The target was the Carrier domain-containing protein from Hyphomicrobiales.

Target sequence: MVQAHPTSLATPPDTRADTLSEALTRILGGILAAKGGLPDDVDLSTATFTSLDFNSVDYLEFVLNAEADLNLDIPDEAVLDPSLCSVATWAAWLAAHADELATPAIGSAGA

Starting minibinder sequence: SRSRRIRLFIELLNEVKNDPEEAKRLFSNLIRWAERRGRRYREIYELARRFYEALENGEDAREAIEEFIRIIQ

Co-folded model of the target and the binder:
Amino acid sequence: MVQAHPTSLATPPDTRADTLSEALTRILGGILAAKGGLPDDVDLSTATFTSLDFNSVDYLEFVLNAEADLNLDIPDEAVLDPSLCSVATWAAWLAAHADELATPAIGSAGA
Amino acid sequence: SRSRRIRLFIELLNEVKNDPEEAKRLFSNLIRWAERRGRRYREIYELARRFYEALENGEDAREAIEEFIRIIQ
Repeated sequence: MVQAHPTSLATPPDTRADTLSEALTRILGGILAAKGGLPDDVDLSTATFTSLDFNSVDYLEFVLNAEADLNLDIPDEAVLDPSLCSVATWAAWLAAHADELATPAIGSAGA
Repeated sequence: SRSRRIRLFIELLNEVKNDPEEAKRLFSNLIRWAERRGRRYREIYELARRFYEALENGEDAREAIEEFIRIIQ
């Protein structure tokens, strides 16, 4: 397989959302694995949270892990938004809003 | 917005009073959430740490949750 992966760099407009989807999928997978394992026939990037063994405690942990891993402050309005119901919808939403949500390295902690 | 996220934590803590592992997860999440927000939420951070440690030490989850909620409301 000659140069299979580097040529995929030819899709730059979707790169932010794809990178976010990969990170969020990993977070979702980690939470599910801790509970008893991953379903074999499910695409975690597109499955709705309600179709998974994924309760409200898991969801808050998912949001928290996303905030920590991505260094963002997610507003409560997004946390409560029912349209953000899967990794894919979250990745798209974050890709559209990430610049507004970035936690300033200096500001919030120093007071 | 401050009260909305903490209100969600309280609602979920009430739901998991009989589940020490879920209760511990919630306190751990609250610790991490408060830590990222710095000194503004230091009191919440310190309380969540105390009750996380209480559960780590085998104290009853229902009693710990009820006490935590009494203090912060």

Nothing here was measured, and all structures and binding effects were predicted by computation.

## Variant 1

R4I and R25H likely made a far poorer binder than the starting design, which served as the reference. Binder Arg4 had formed a salt bridge with target Glu77, and binder Arg25 with target Asp58 and Glu61. The isoleucine rested against target Asp76 and Leu80, and the histidine hydrogen-bonded to Glu61, but neither probably made up for the lost charge pairing.

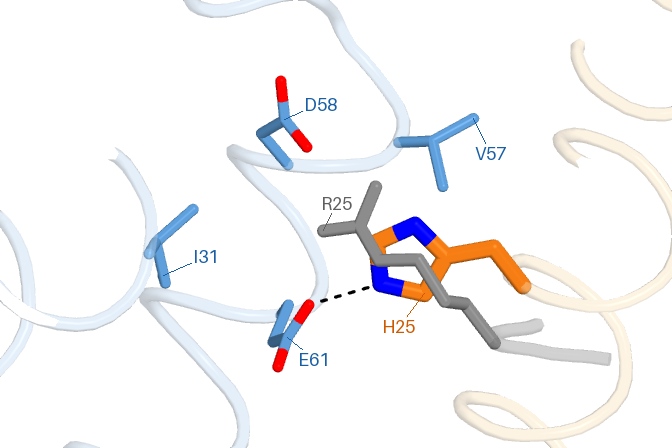
R25H near target Val57, Asp58 and Glu61, with the old side chain in gray, the new one in orange and target residues in blue. Here and below, any dashes link polar atoms that lie close in one sampled model; some don't hold up in repeat predictions, and the text doesn't count them.

## Variant 2

The R2S, R36E mutant was expected to bind less avidly than the reference. Binder Arg36 had paired with target Asp73 and hydrogen-bonded to the backbone of Leu72. Glutamate merely grazed target Ala68 and put a negative charge in an acidic region, a plausible cause of the loss. Binder position 2, in a loop, gained only a faint contact with target Asp76.

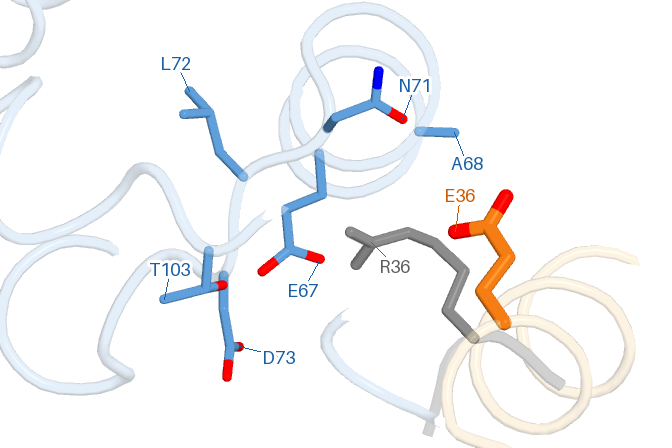
R36E near target Glu67, Ala68, Leu72 and Asp73.

## Variant 3

Introducing E15Q and N29L raised predicted binding greatly, and both were carried into the new reference. Binder Leu29 lay against target Glu61 and Leu64, as the asparagine had, while binder position 15 had no steady contact before or after. Leucine probably suited the nonpolar target Leu64 better, and E15Q removed a negative charge from a binder facing an acidic surface. Either could have contributed.

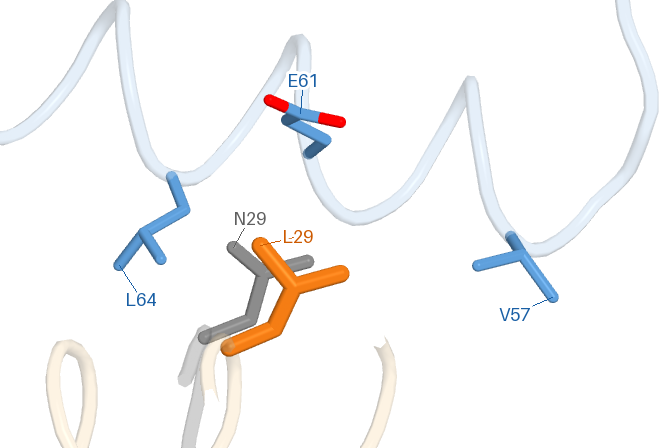
N29L beside target Val57, Glu61 and Leu64.

## Variant 4

With R25E and L29I, the modelled interaction suffered badly relative to the reference, and the binder could not be placed reliably. Binder Arg25 had paired with target Asp58 and Glu61, which would be expected to repel a glutamate. Isoleucine, branched close to the backbone, may also have fitted less well where binder Leu29 had met target Glu61 and Leu64.

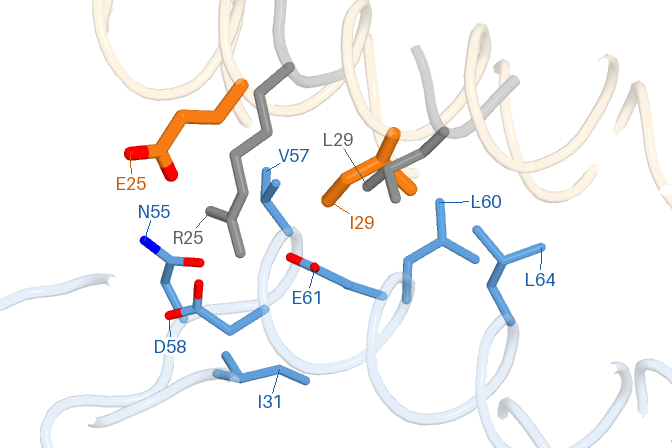
R25E and L29I with target Val57, Asp58, Glu61 and Leu64.

## Variant 5

L26K and R36G likely gave a much weaker binder than the reference. Binder position 26 traded a nonpolar contact with target Val57 for a salt bridge with Glu61. Binder Gly36 lost the arginine's bonds to target Glu67, Leu72 and Asp73 and only brushed Asn71. The binder also shifted on the target, and its new contacts apparently did not repay the losses.

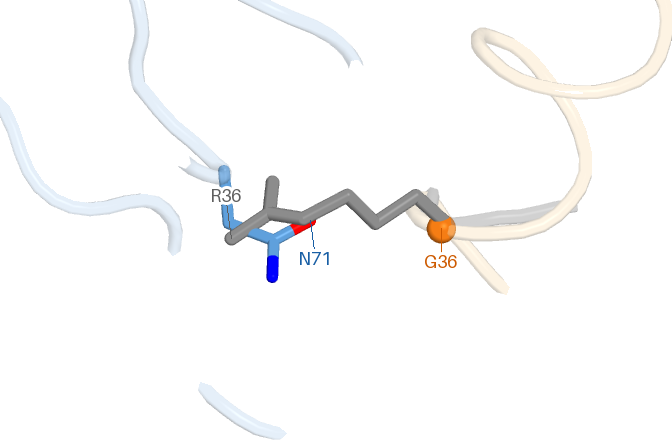
R36G near target Asn71, with the old binder laid onto the new pose.

## Variant 6

The L26G, R36G mutant was predicted to bind far less avidly than the reference. Binder Gly26 hardly reached target Val57, and binder Gly36 kept none of the arginine's contacts around target Asp73. Besides removing two interface side chains, the glycines may have loosened the binder's second helix, since their flexibility makes a helix harder to form.

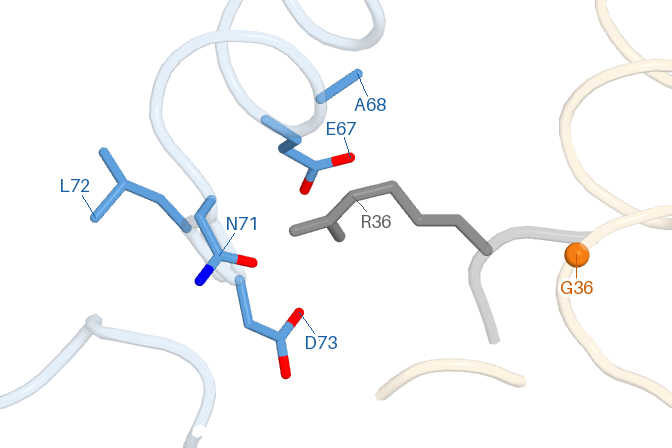
R36G with target Glu67, Ala68, Leu72 and Asp73.

## Variant 7

Introducing L8F and L12M lowered computed binding relative to the reference. In the binder's first helix, both leucines had touched target Leu60. The phenylalanine kept that contact and added target Leu80, whereas the methionine retained only target Ser56. Poorer coverage of target Leu60 or an awkward fit for the ring could have outweighed the added contact.

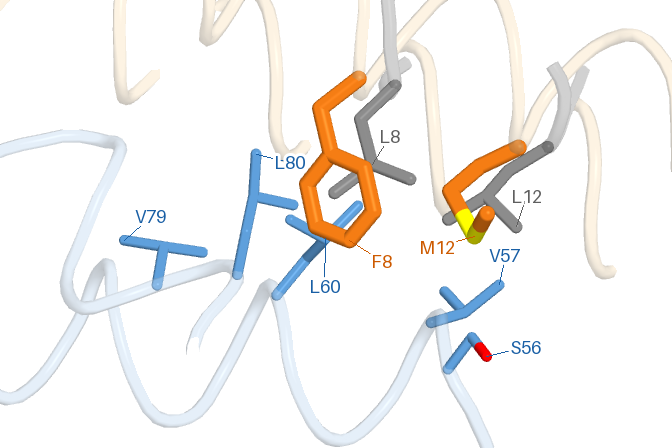
L8F and L12M near target Ser56, Leu60 and Leu80.

## Variant 8

The predicted interaction of the L26F, R37Y variant suffered heavily compared with the reference. Binder Arg37 had formed salt bridges with target Glu67 and Asp73, while the uncharged tyrosine only skimmed Asp73. Binder Phe26 met target Leu60 instead of Val57, and binder Leu29 came away from target Leu64, suggesting damage to both packing and charge pairing.

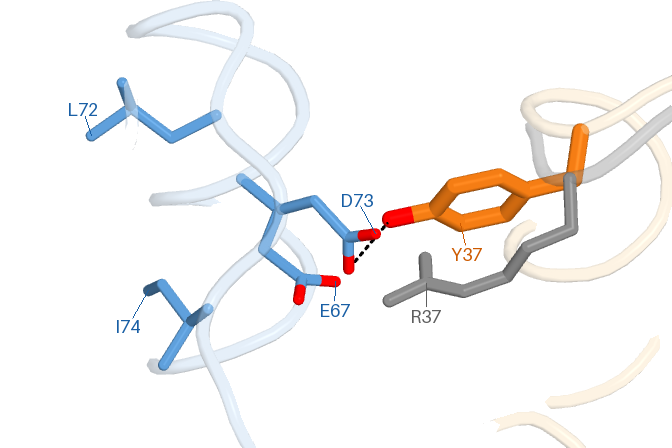
R37Y near target Glu67, Leu72, Asp73 and Ile74.

## Variant 9

L12W and R36S likely produced a far poorer binder than the reference. Binder Trp12 kept the leucine's partners, target Ser56 and Leu60, but binder Ser36 had no steady contact. Serine was presumably too short to replace the arginine's links to target Asp73 and the nearby backbone, although a cost from the bulky tryptophan could not be excluded.

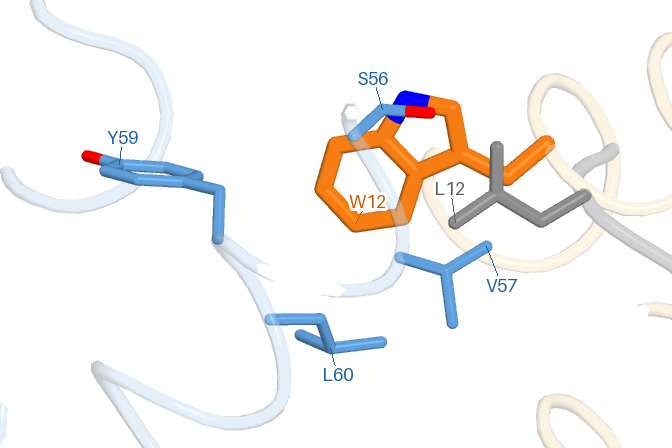
L12W beside target Ser56, Val57, Tyr59 and Leu60.

## Variant 10

The I10L, W33F mutant was expected to bind more avidly than the reference and replaced it. Binder Phe33 sat against target Leu64 as the tryptophan had, and binder position 10 stayed out of steady contact. Elsewhere, binder Arg5 gained packing with target Leu60 and binder Arg37 with target Asp73, while some packing at target Asp76 and Ala68 was lost. The smaller ring may have seated better, or leucine may have stabilized the first helix, but the contacts did not settle this.

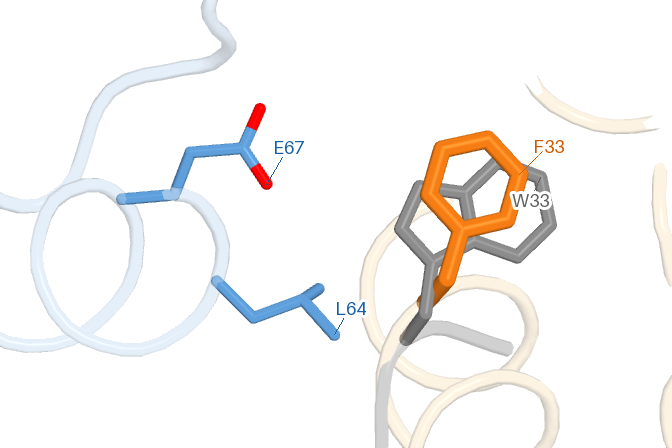
W33F beside target Leu64 and Glu67.

## Variant 11

Introducing R4Q and F9L reduced predicted binding relative to the new reference. Binder Gln4 still touched target Leu80 but lacked the earlier backbone hydrogen bond to target Asp76, and binder Leu9 no longer reached target Leu60. Binder Arg5 also lost its hold on target Leu60, Glu67 and Ile74, so the substitutions may have acted partly by unsettling this neighbor.

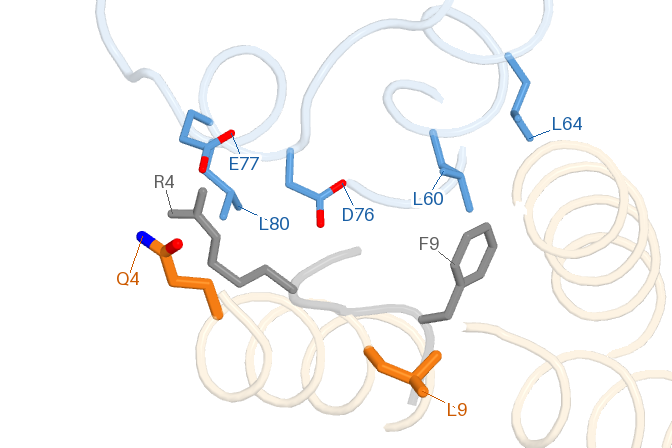
R4Q and F9L with target Leu60, Asp76, Glu77 and Leu80.

## Variant 12

With R25Q and R32F, the computed interaction fell far short of the reference. Binder Gln25 stayed against target Val57 without the salt bridges to Asp58 and Glu61. Binder Phe32 exchanged a hydrogen bond to target Asn65 for packing along Leu64, Asn65 and Ala68. The broader packing apparently could not compensate for removing positive charges from beside an acidic surface.

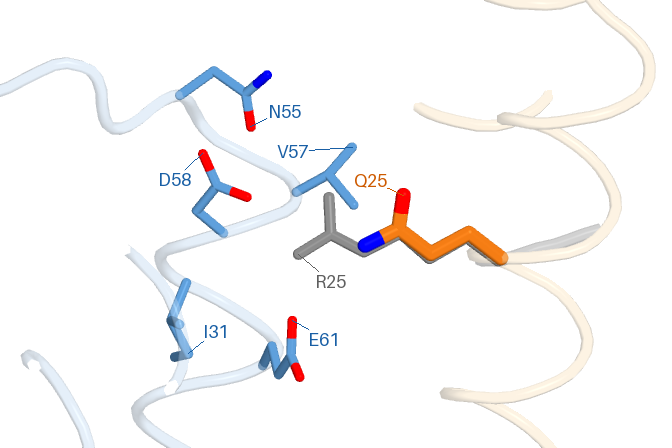
R25Q near target Val57, Asp58 and Glu61.

## Variant 13

L26F and R32Y likely made a much poorer binder than the reference. No dependable binding arrangement emerged, so the new contacts could not be read. Binder Leu26 had covered target Val57, and binder Arg32 had hydrogen-bonded to target Asn65. Aromatic rings may have suited neither site, in keeping with variants 8 and 12.

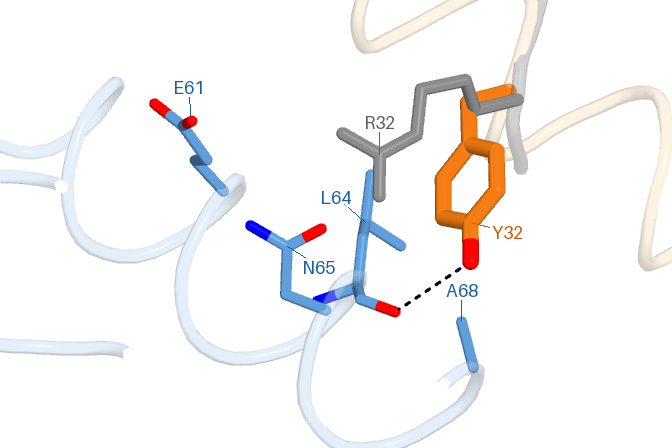
R32Y with target Glu61, Leu64, Asn65 and Ala68.

## Variant 14

The F9V, R25F mutant was predicted to bind much less avidly than the reference, and its placement was uncertain. The substitutions removed the ring that binder Phe9 had laid on target Leu60 and the charge that binder Arg25 had offered target Asp58 and Glu61. Weakening the grip of both helices at once was a plausible explanation.

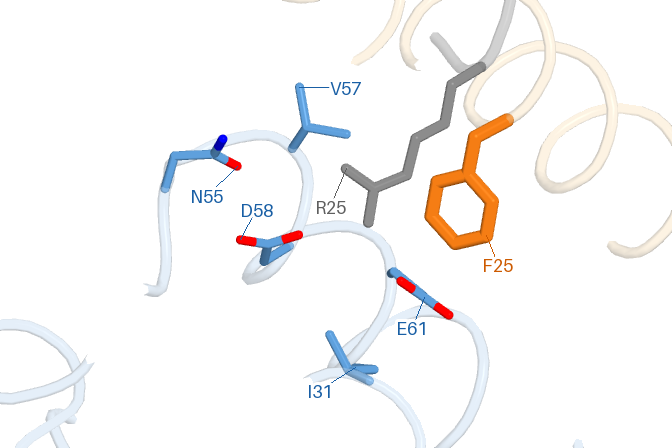
R25F with target Val57, Asp58 and Glu61.

## Variant 15

Introducing L12I and R25H left predicted binding about intact, and the reference was retained. Binder Ile12 kept target Ser56 and Leu60, while binder His25 touched target Val57 and hydrogen-bonded to Glu61. The arginine's salt bridges thus seemed dispensable here, perhaps helped by new packing between binder Leu29 and target Leu60. This cast suspicion on R4I in variant 1, although the background differed.

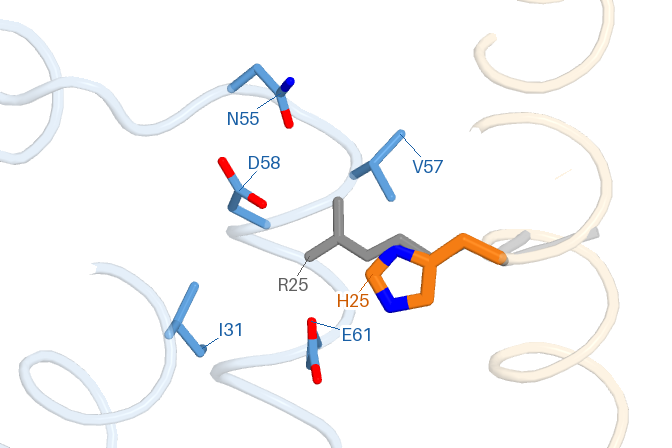
R25H beside target Val57, Asp58 and Glu61.

## Variant 16

The modelled interaction of the R5E, L12V variant suffered severely against the reference. Binder Arg5 had formed salt bridges with target Glu67 and Asp76 and hydrogen-bonded to the Ile74 backbone, whereas glutamate made only glancing contact with Asp76. Binder Val12 preserved all the leucine's partners, making the charge reversal the likelier cause.

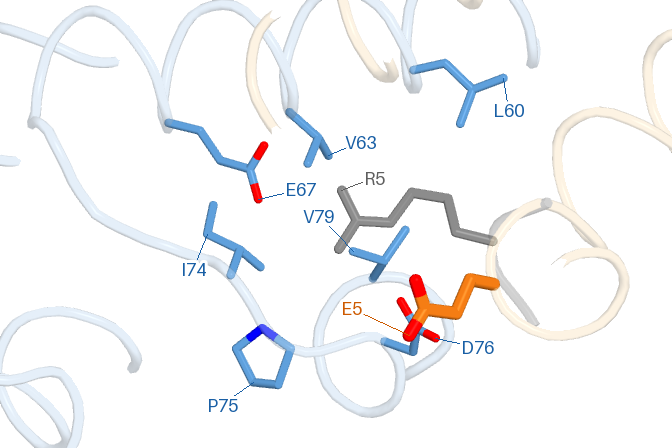
R5E among target Leu60, Glu67, Ile74 and Asp76.

## Variant 17

L26W and R36I likely yielded a far weaker binder than the reference. Despite its size, binder Trp26 lost target Val57 and found no steady partner. Binder Ile36 only grazed target Leu64, and its nonpolar side chain could not reproduce the salt bridge to target Asp73 or the hydrogen bonds to the target backbone. Both losses probably mattered.

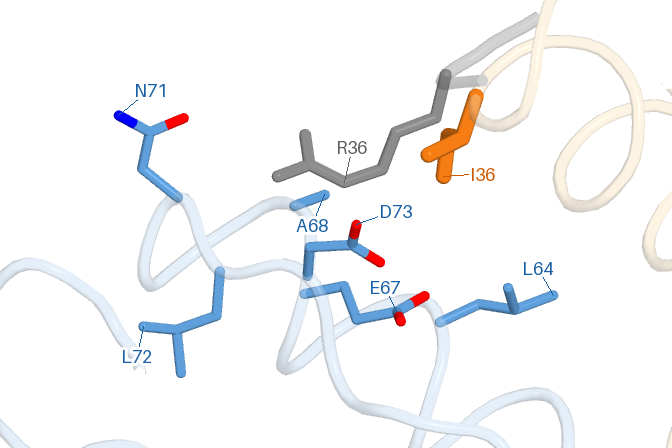
R36I near target Leu64, Glu67, Leu72 and Asp73.

## Variant 18

The R4P, R37K mutant was expected to bind about as well as the reference and was not adopted. Binder Lys37 preserved the salt bridges to target Glu67 and Asp73, suggesting that positive charge was the main requirement there. Binder Pro4 rested on target Asp76 and Leu80, perhaps tolerated because proline is least disruptive near the start of a helix.

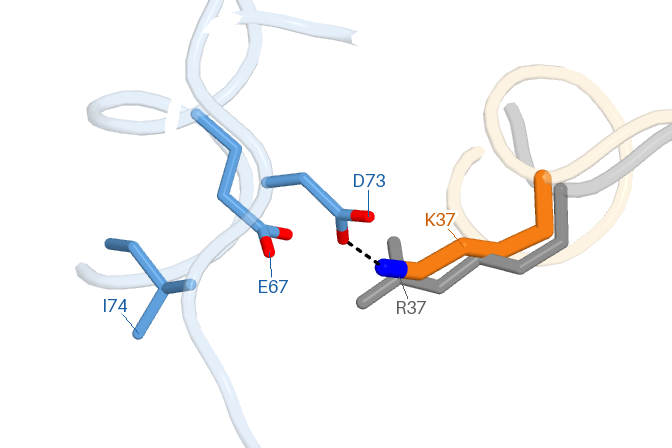
R37K beside target Glu67, Asp73 and Ile74.

## Variant 19

Introducing L12T and R37K left computed binding essentially unchanged, so the reference stood. Binder Thr12 still met target Ser56, Val57 and Leu60, and the lysine again maintained the salt bridges. A small, partly polar side chain seemed adequate at binder position 12, where the target surface itself mixed polar and nonpolar groups.

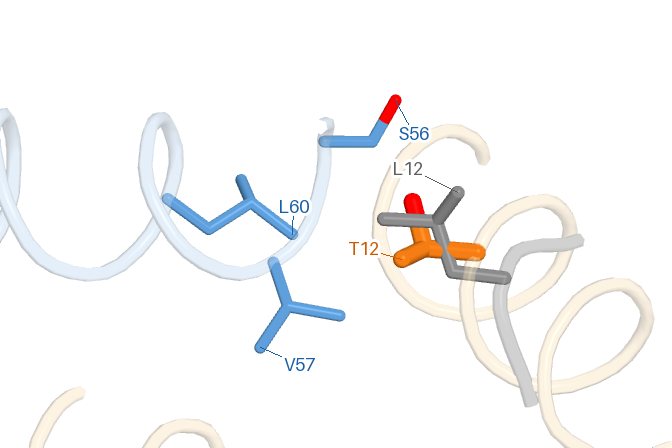
L12T beside target Ser56, Val57 and Leu60.

## The final design

The best design was variant 10, carrying I10L, E15Q, N29L and W33F. It was predicted to bind far better than the start, with a confidently modelled interface.

Final sequence: SRSRRIRLFLELLNQVKNDPEEAKRLFSLLIRFAERRGRRYREIYELARRFYEALENGEDAREAIEEFIRIIQ

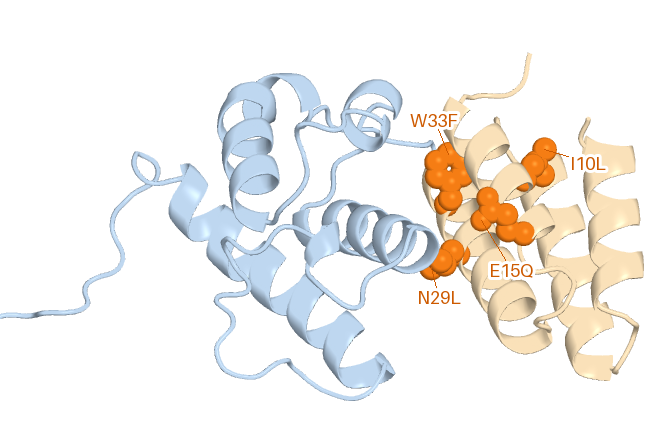
The whole final complex, with the target in pale blue, the binder in pale orange and side chains that differ from the start as orange spheres.

## What this target wanted

The predictions favored a nonpolar center flanked by positive charges, though paired substitutions left each position's role an inference. Binder Leu8, Phe9 and Leu12 covered target Leu60, binder Leu26 covered target Val57, and binder Leu29 and Phe33 covered target Leu64. Around them, binder Arg5 and Arg36 combined salt bridges with hydrogen bonds to the target backbone, binder Arg25 and Arg37 paired with target acids, and binder Arg32 hydrogen-bonded to target Asn65.

The models allowed some freedom in the binder: isoleucine or threonine at position 12, lysine at 37, proline at 4 and, in one setting, histidine at 25. They disfavored every variant that replaced binder Leu26 or Arg36, shrank Phe9, put an aromatic ring at 32, removed the charge at 37, or placed glutamate at 5, 25 or 36, facing the target's acidic residues.